Biochemist: A methionine sits among the acidic side chains of this site on acyl carrier protein, and the binder facing it is a nanobody.

The target sequence is: MQAVRAAVLKRMRVGVTAPWVQAPVVTNASRLFSAEAHGTYLDKHVVTDRVLSVVKKMQKVDSAKVTPNAHFQNDLGLDSLDTVEVVMAFEEEFAIEIPDADADKITSCADAIEYIASQPRAK

The starting nanobody is: EVQLVESGGGLVQPGRSLTLSCAASGFISSFRVMGWYRQAPGKQRELVAAIRGGKTYYADSVKGRFTISRDNAKNSIYLQMNSLRPEDTALYYCAARSGATGTDYWGQGTQVTVSS

Folding the sequences together gives this model.
């Protein structure tokens, strides 16, 4: 009984004092967070078609001018309020929430396509 | 359950001002977007002013004349309408959205009529 306890304590002391043991624990936490974002990204062709469809439904938009590179204000004549509406329509279409900082950067169909295609939760 | 109740509508002469109020029964601080829509007879409902992320947005037809504001302490949003025109005649609705997939809330509407 006494000899077995001594052998276990020796092994535990050597393992505990190894300095490299502490580093691997930190990196494992990072990998666990990436698993929560697991999903299948939408095909960029699918995103493009759906983005253009949403924009063509806007009340004041000329559907003939809607292209993958069309700028909301410069090409489609949308004002700042219209861009709030179109971003809300993208959120509903793709079942995502677009943070205000990112929404402010979406000024064209191309911007919307790139943003949405990068979202693992877009549906 | 959140309910939105508009008030302050009425009949006014062109060039005059009117303030619309929208009182909420829930916490308006939880909404991402709040705004005012209007619908004239025979026309589609249109958004005329919105608040998102602390910024205000206006349709070109009302920019410089209308001002939207929010008062979290009174659980309300307002629409100050200056230099009113006959084409501003409509039923005005308060609306709010709790997120991309959240619930949209609508008031019952308050009538604004601009006429001599």
């Amino acid at each position: 009984m006494q000899a077995v306890r001594a052998a276990v304590l020796k092994r535990m002391r050597v393992g505990v004092t190894a300095p490299w043991v502490q580093a691997p624990v930190v990196t494992n936490a990072s990998r666990l967070f990436s698993a929560e974002a697991h999903g299948t990204y939408l095909d960029k062709h699918v995103v493009t078609d759906r983005v253009l469809s949403v924009v063509k439904k806007m009340q004041k938009v000329d559907s003939a001018k809607v292209t993958p590179n069309a700028h909301f204000q410069n090409d489609l004549g949308l004002d700042s309020l219209d861009t709030v509406e179109v971003v809300m329509a993208f959120e509903e279409e793709f079942a995502i929430e677009i943070p205000d900082a990112d929404a402010d950067k979406i000024t064209s169909c191309a911007d919307a396509i790139e943003y949405i295609a990068s979202q693992p939760r877009a549906k | 359950e959140v309910q939105l109740v508009e008030s302050g509508g009425g009949l006014v002469q062109p060039g005059r001002s009117l303030t619309l109020s929208c009182a909420a029964s829930g916490f308006i601080s939880s909404f991402r977007v709040m705004g005012w829509y209007r619908q004239a007879p025979g026309k589609q409902r249109e958004l005329v002013a919105a608040i998102r992320g602390g910024k205000t947005y206006y349709a070109d037809s009302v920019k410089g004349r209308f001002t939207i504001s929010r008062d979290n302490a009174k659980n309300s949003i307002y629409l100050q309408m200056n230099s009113l025109r006959p084409e501003d005649t409509a039923l005005y609705y308060c609306a709010a959205r709790s997120g991309a997939t959240g619930t949209d809330y609508w008031g019952q509407g308050t009538q604004v009529t601009v006429s001599s």

How should I read the comparisons?

Structural biologist: Every structure and outcome here is a computed prediction, untested by experiment. Each round is compared with the baseline, the best design so far. Numbering is sequential along each chain and follows no antibody scheme.

Biochemist: What does G102L in CDR3 do?

Structural biologist: Predicted binding is greatly improved, and this becomes the baseline. Glycine has no stable contact, whereas leucine rests against the target's Glu91, Ala95 and Ile96, probably covering surface left bare before. The pose shifts, and the binder's Ala100 leaves target Glu97.

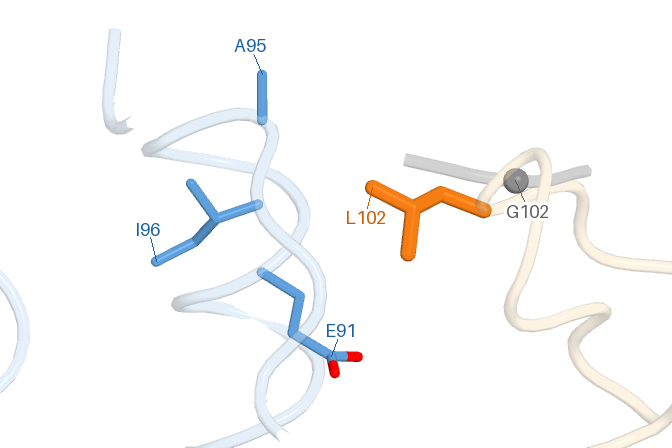
G102L near target Glu91, Ala95 and Ile96, with the old binder overlaid on the new pose, the old residue gray, the new orange and the target blue. Throughout, dashed lines are the polar contacts of just the one model drawn; the text goes by what most predictions agree on, which may be fewer bonds.

Biochemist: And G53R in CDR2 with L102V?

Structural biologist: That pair is far inferior by the score. In the baseline, Gly53 hydrogen-bonds through its backbone to target Asp100 and Leu102 supplies packing. The variant cannot be placed reliably, so either mutation could be responsible.

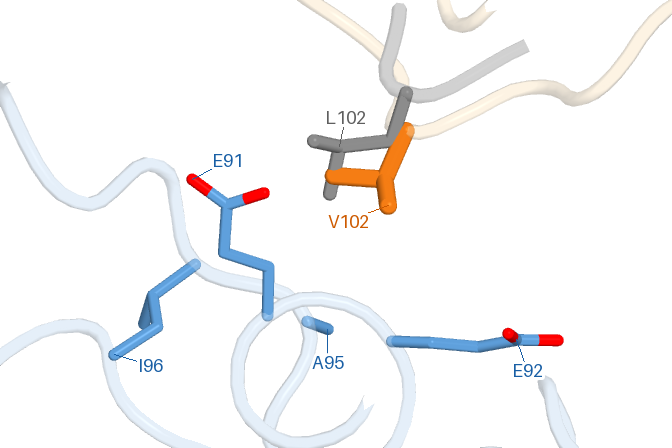
L102V beside target Glu91, Glu92, Ala95 and Ile96.

Biochemist: What about Y57I in CDR2 with L102H?

Structural biologist: It is a much poorer predicted binder, with no dependable pose. The binder's Tyr57 normally lies against target Ser80, Leu81 and Val84. Removing that ring while making position 102 more polar may weaken two separate patches.

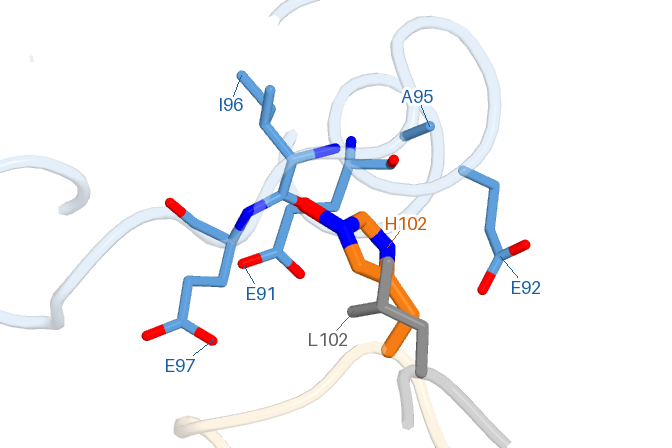
L102H near target Glu91, Ala95 and Ile96.

Biochemist: How do G53A and A59V, both in CDR2, fare?

Structural biologist: Predicted binding is sharply reduced. The binder's Gly53 bonds to target Asp100, and its Ala59 grazes target Asp79 and Leu81. Both additions are small, and without a trustworthy pose the contacts cannot explain the loss.

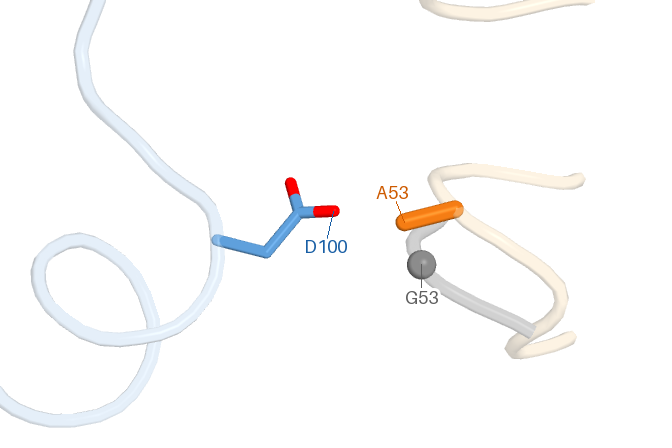
G53A beside target Asp100.

Biochemist: What happens with Y58E in CDR2 and A100P in CDR3?

Structural biologist: The variant is superior by the score, and both mutations join the baseline. Tyr58 skims target Asp79, Ser80 and Leu81, while Glu58 skims only Leu81. Pro100 just reaches target Glu97, where alanine has no lasting contact. The pose shifts, and proline may stiffen the loop, but such faint contacts do not explain the gain.

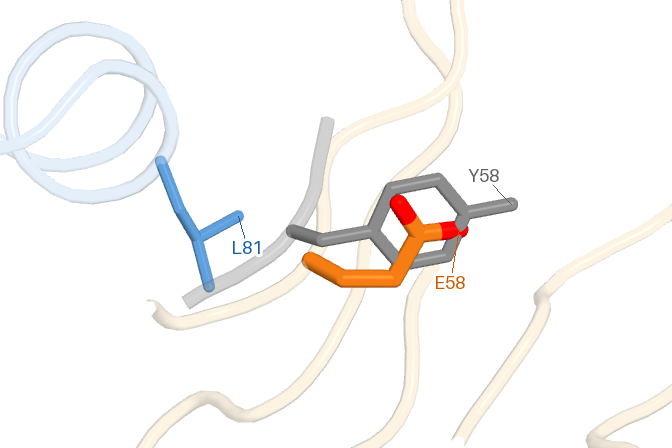
Y58E beside target Leu81.

Biochemist: And R32S in CDR1 with R97M in CDR3?

Structural biologist: Predicted binding is greatly reduced, and the placement becomes uncertain. Arg32 forms salt bridges with target Glu91, Glu97 and Asp100, while Arg97 pairs with Glu91 and lies against Met88. Removing two positive charges probably suits this acidic surface badly.

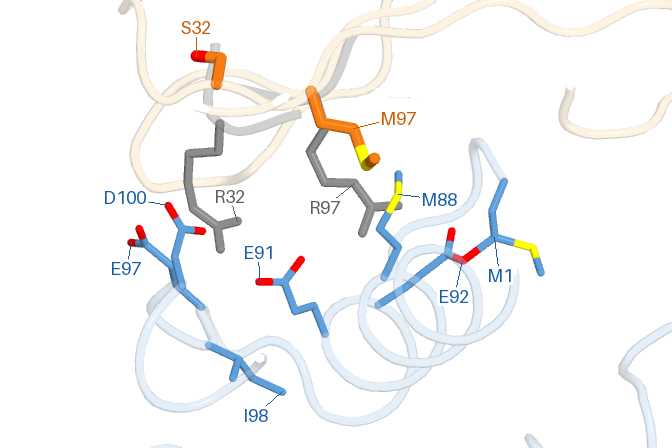
R32S and R97M overlaid on the earlier pose, near target Met88, Glu91, Glu97 and Asp100.

Biochemist: What do R52Y and K55F do in CDR2?

Structural biologist: They make a far poorer predicted binder, with no reliable pose. Both original side chains form salt bridges with the target's Asp104, and neither aromatic replacement can supply that charge.

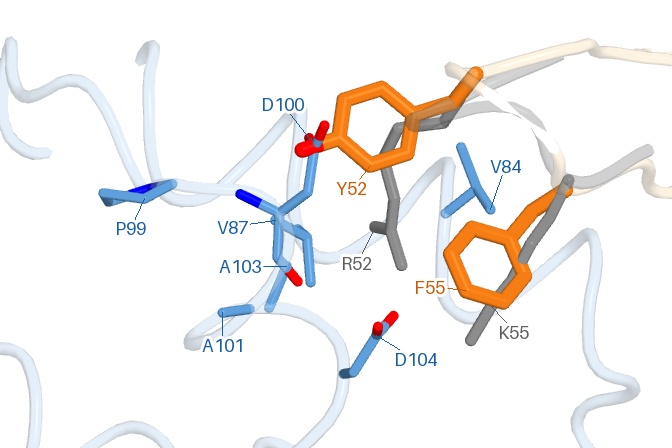
R52Y and K55F overlaid on the earlier pose, near target Val84, Asp100 and Asp104.

Biochemist: How about A50P and G53P in the same loop?

Structural biologist: This round is far inferior by the score. In the baseline, Ala50 brushes target Leu81 and Gly53 brushes target Asp100. Prolines restrict the backbone and might distort CDR2, although there is no credible pose to confirm it.

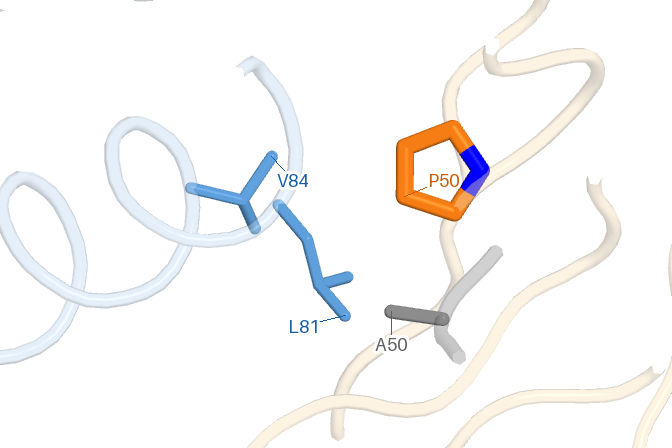
A50P near target Leu81 and Val84.

Biochemist: What comes of R97V with L102H?

Structural biologist: Predicted binding is heavily reduced. Valine only grazes target Met88, losing arginine's hydrogen bond to that backbone and its salt bridge to Glu91. His102 sits against target Met88, Glu91 and Glu92, giving up leucine's contacts with Ala95 and Ile96. The binder's Leu47 also loses target Glu85.

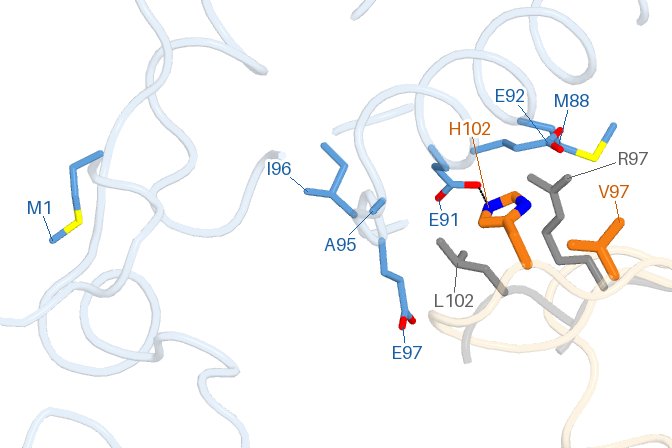
R97V and L102H near target Met88, Glu91, Glu92 and Ala95.

Biochemist: And R32K with D104M in the binder's CDR3?

Structural biologist: This is a better predicted binder and becomes the baseline. Lys32 keeps the salt bridges to target Glu91 and Glu97 and the hydrogen bond to the Ile98 backbone, but loses Asp100. The binder's Asp104 sits near target Glu92, whereas Met104 makes no persistent contact. Relief of charge repulsion is plausible, though neither mutation is isolated.

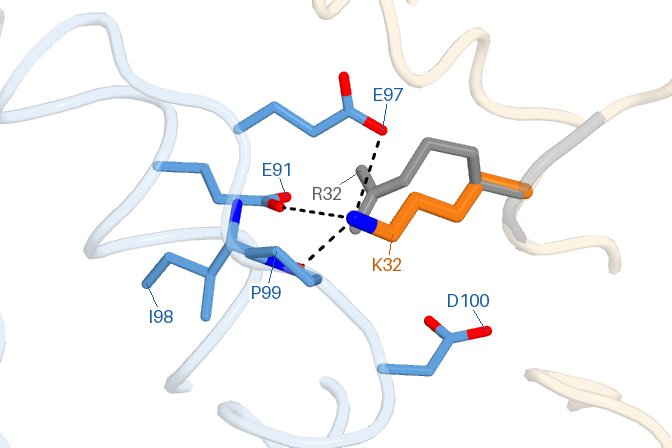
R32K near target Glu91, Glu97, Ile98 and Asp100.

Biochemist: What does K55A do alone?

Structural biologist: Predicted binding is essentially unchanged, and the baseline keeps lysine. Alanine gives up the salt bridge to target Asp104, which seems dispensable, perhaps because the binder's Arg52 engages the same carboxylate.

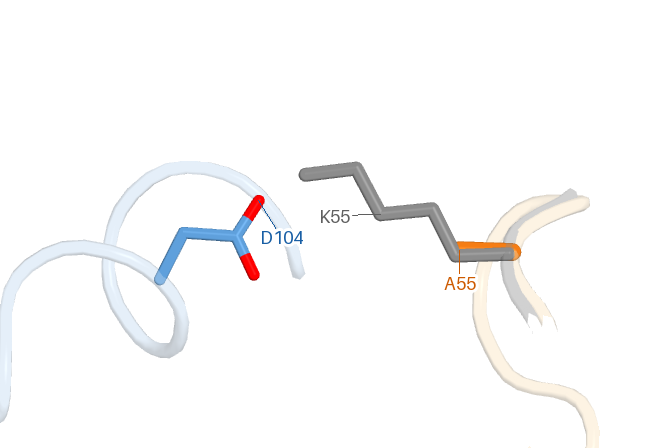
K55A beside target Asp104.

Biochemist: And R52Y with R97G?

Structural biologist: By the score, that is far inferior. It removes the arginines that pair with target Asp104 and Glu91 and rest against Asp100 and Met88. No convincing pose emerges, and the two losses cannot be separated.

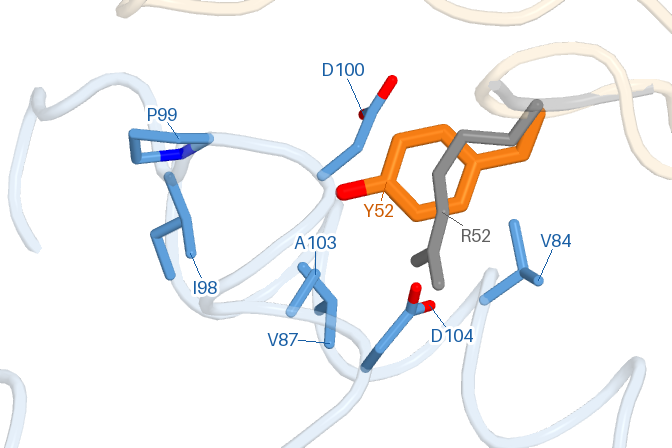
R52Y overlaid on the earlier pose, near target Val84, Asp100 and Asp104.

Biochemist: How does G53N with L102Y compare?

Structural biologist: Predicted binding is reduced. Asn53 turns a faint contact with target Asp100 into a hydrogen bond, and Tyr102 keeps much of leucine's packing while bonding to the backbones of target Ala95 and Ile96. However, the binder's Arg52 leaves target Asp104 for Glu91, Ile98 and a salt bridge with Asp100. That rearrangement may be costly, but the contacts alone do not explain the result.

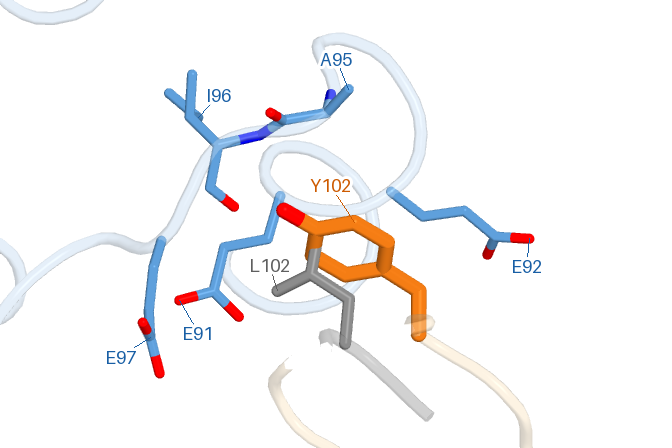
L102Y near target Glu91, Glu92, Ala95 and Ile96.

Biochemist: What about R52V with A59R?

Structural biologist: The result is a poorer predicted binder. Val52 meets target Val84 in place of Asp100 and Asp104. Unlike alanine, Arg59 forms salt bridges with target Asp79, Asp82 and Glu85, and the binder's Arg97 gains one with Glu92. These apparently fail to offset losing Arg52, or bringing Arg59 near the target's positive Lys60.

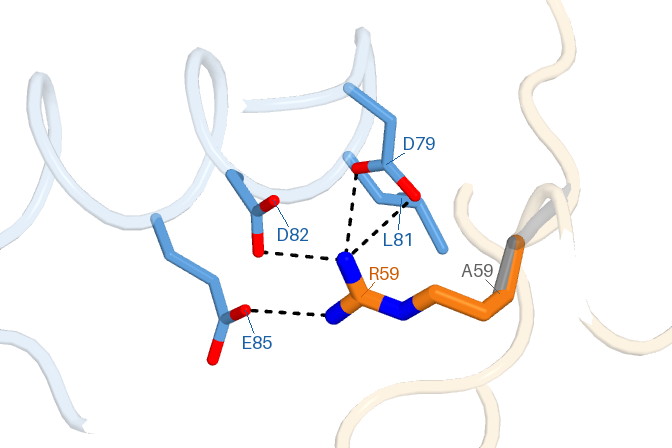
A59R near target Asp79, Leu81, Asp82 and Glu85, with the old binder overlaid on the new pose.

Biochemist: And V33A in CDR1 with P100V?

Structural biologist: That round is inferior by the score. Ala33 scarcely reaches target Met88, where valine fits closely, and Val100 loses proline's light touch on target Glu97. The binder's Lys32 loses target Glu91, and its Arg52 again moves off Asp104. Thinner hydrophobic packing may contribute.

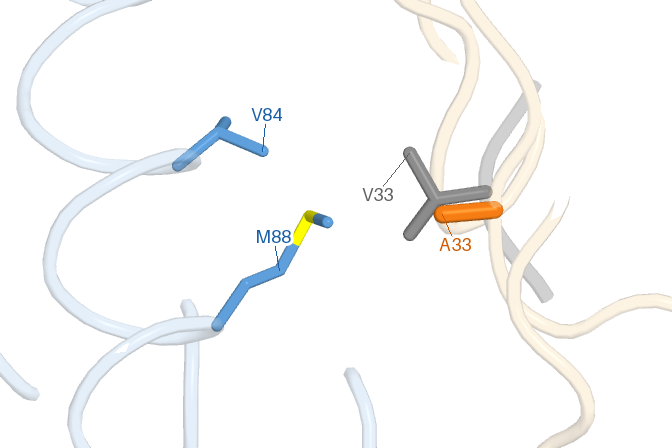
V33A near target Val84 and Met88.

Biochemist: What follows from K32H with L102K?

Structural biologist: Predicted binding is greatly reduced. Histidine, shorter and mostly neutral, only brushes target Glu91 and Glu97, without lysine's salt bridges or backbone hydrogen bond. Lys102 retains none of leucine's packing, and the binder's Arg52 makes the same move away from target Asp104.

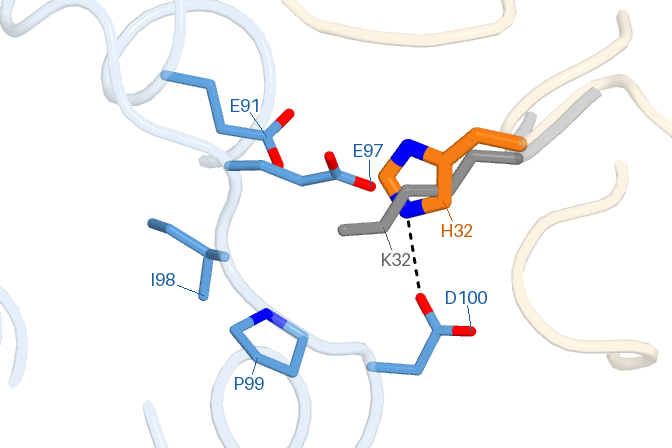
K32H near target Glu91, Glu97 and Ile98.

Biochemist: How do T101S and L102S fare in CDR3?

Structural biologist: They give a poorer predicted binder. Neither threonine nor serine at 101 holds a contact, while Ser102 loses leucine's packing against target Glu91, Ala95, Ile96 and Glu97. That makes position 102 the likelier cause.

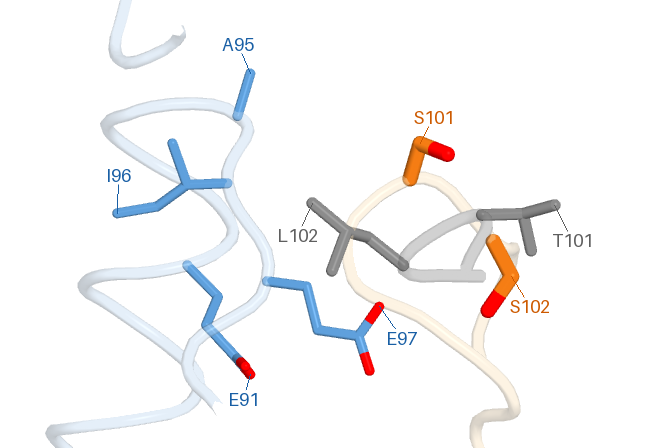
T101S and L102S near target Glu91, Ala95, Ile96 and Glu97.

Biochemist: And G53Y with A59N?

Structural biologist: The pair is far inferior by the score. Tyr53 presses against target Asp100, which glycine hardly reaches, and the binder's Arg52 trades packing there for a salt bridge. Asn59, like alanine, skims target Asp79 and Leu81. These contacts do not explain so large a drop, though the loop may need glycine's flexibility.

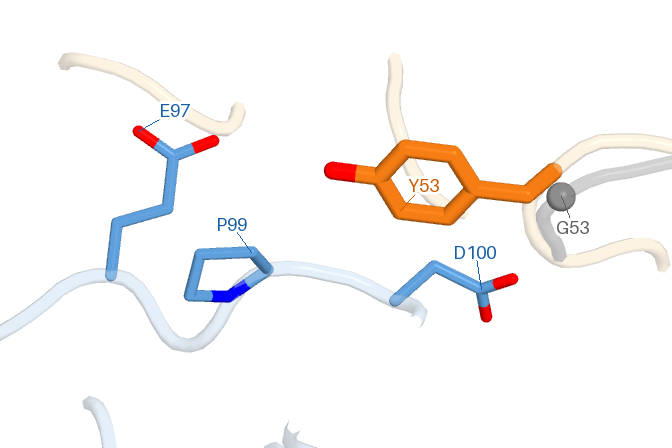
G53Y near target Glu97, Pro99 and Asp100.

Biochemist: What about Y57L with R97L?

Structural biologist: Predicted binding is sharply reduced, with no dependable placement. Leucine may cover target Ser80, Leu81 and Val84 less well than the tyrosine ring, and it cannot reproduce arginine's salt bridge to target Glu91.

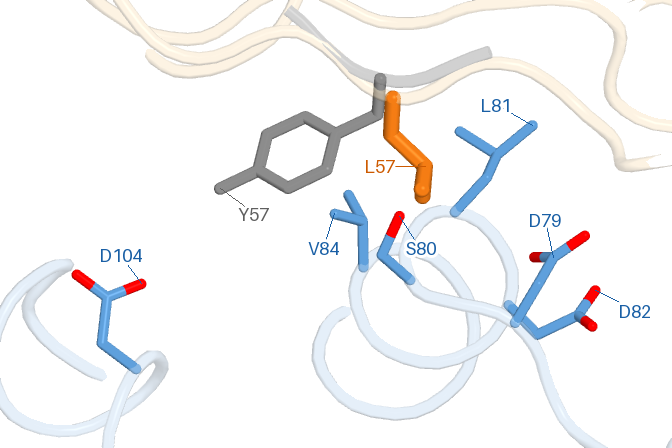
Y57L overlaid on the earlier pose, near target Ser80, Leu81 and Val84.

Biochemist: Which design ranks highest overall?

Structural biologist: The one carrying R32K, Y58E, A100P, G102L and D104M is a far better predicted binder than the start, with a confidently modelled interface.

Its sequence is: EVQLVESGGGLVQPGRSLTLSCAASGFISSFKVMGWYRQAPGKQRELVAAIRGGKTYEADSVKGRFTISRDNAKNSIYLQMNSLRPEDTALYYCAARSGPTLTMYWGQGTQVTVSS

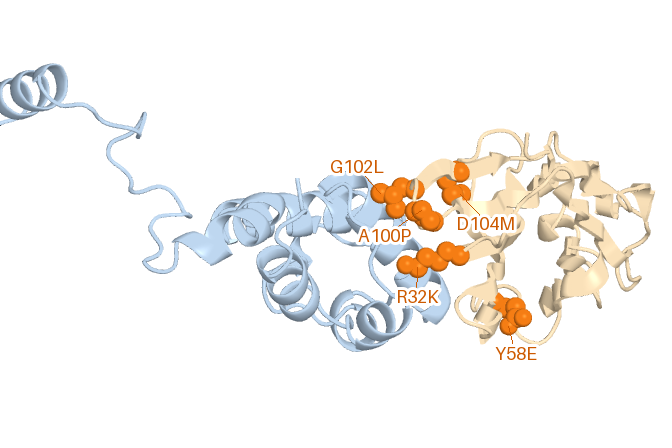
The final complex, with the target pale blue, the binder pale orange and side chains that differ from the start as orange spheres.

Biochemist: So what does this target want from a binder?

Structural biologist: The predictions favor hydrophobic packing flanked by well-placed positive charges. The clearest case is leucine at binder position 102, against target Glu91 and the Ala95 to Glu97 loop. The binder's Val33 covers target Met88, and its aromatic Tyr57 covers Ser80, Leu81 and Val84. From the framework, Leu47 meets target Leu81 and Glu85, and Gln44 bonds to target Gln59.

For charge, they favor lysine or arginine at 32 facing target Glu91 and Glu97, arginine at 52 facing target Asp104, and arginine at 97 facing target Met88 and Glu91. The binder's Lys55 appears optional, and a neutral residue at its position 104 may avoid repulsion.

They disfavor stripping the charges from binder positions 32, 52 and 97, replacing Gly53, or making 102 small or polar, and extra contacts do not guarantee a gain. Most of these preferences rest on paired mutations, so each position's share remains an inference.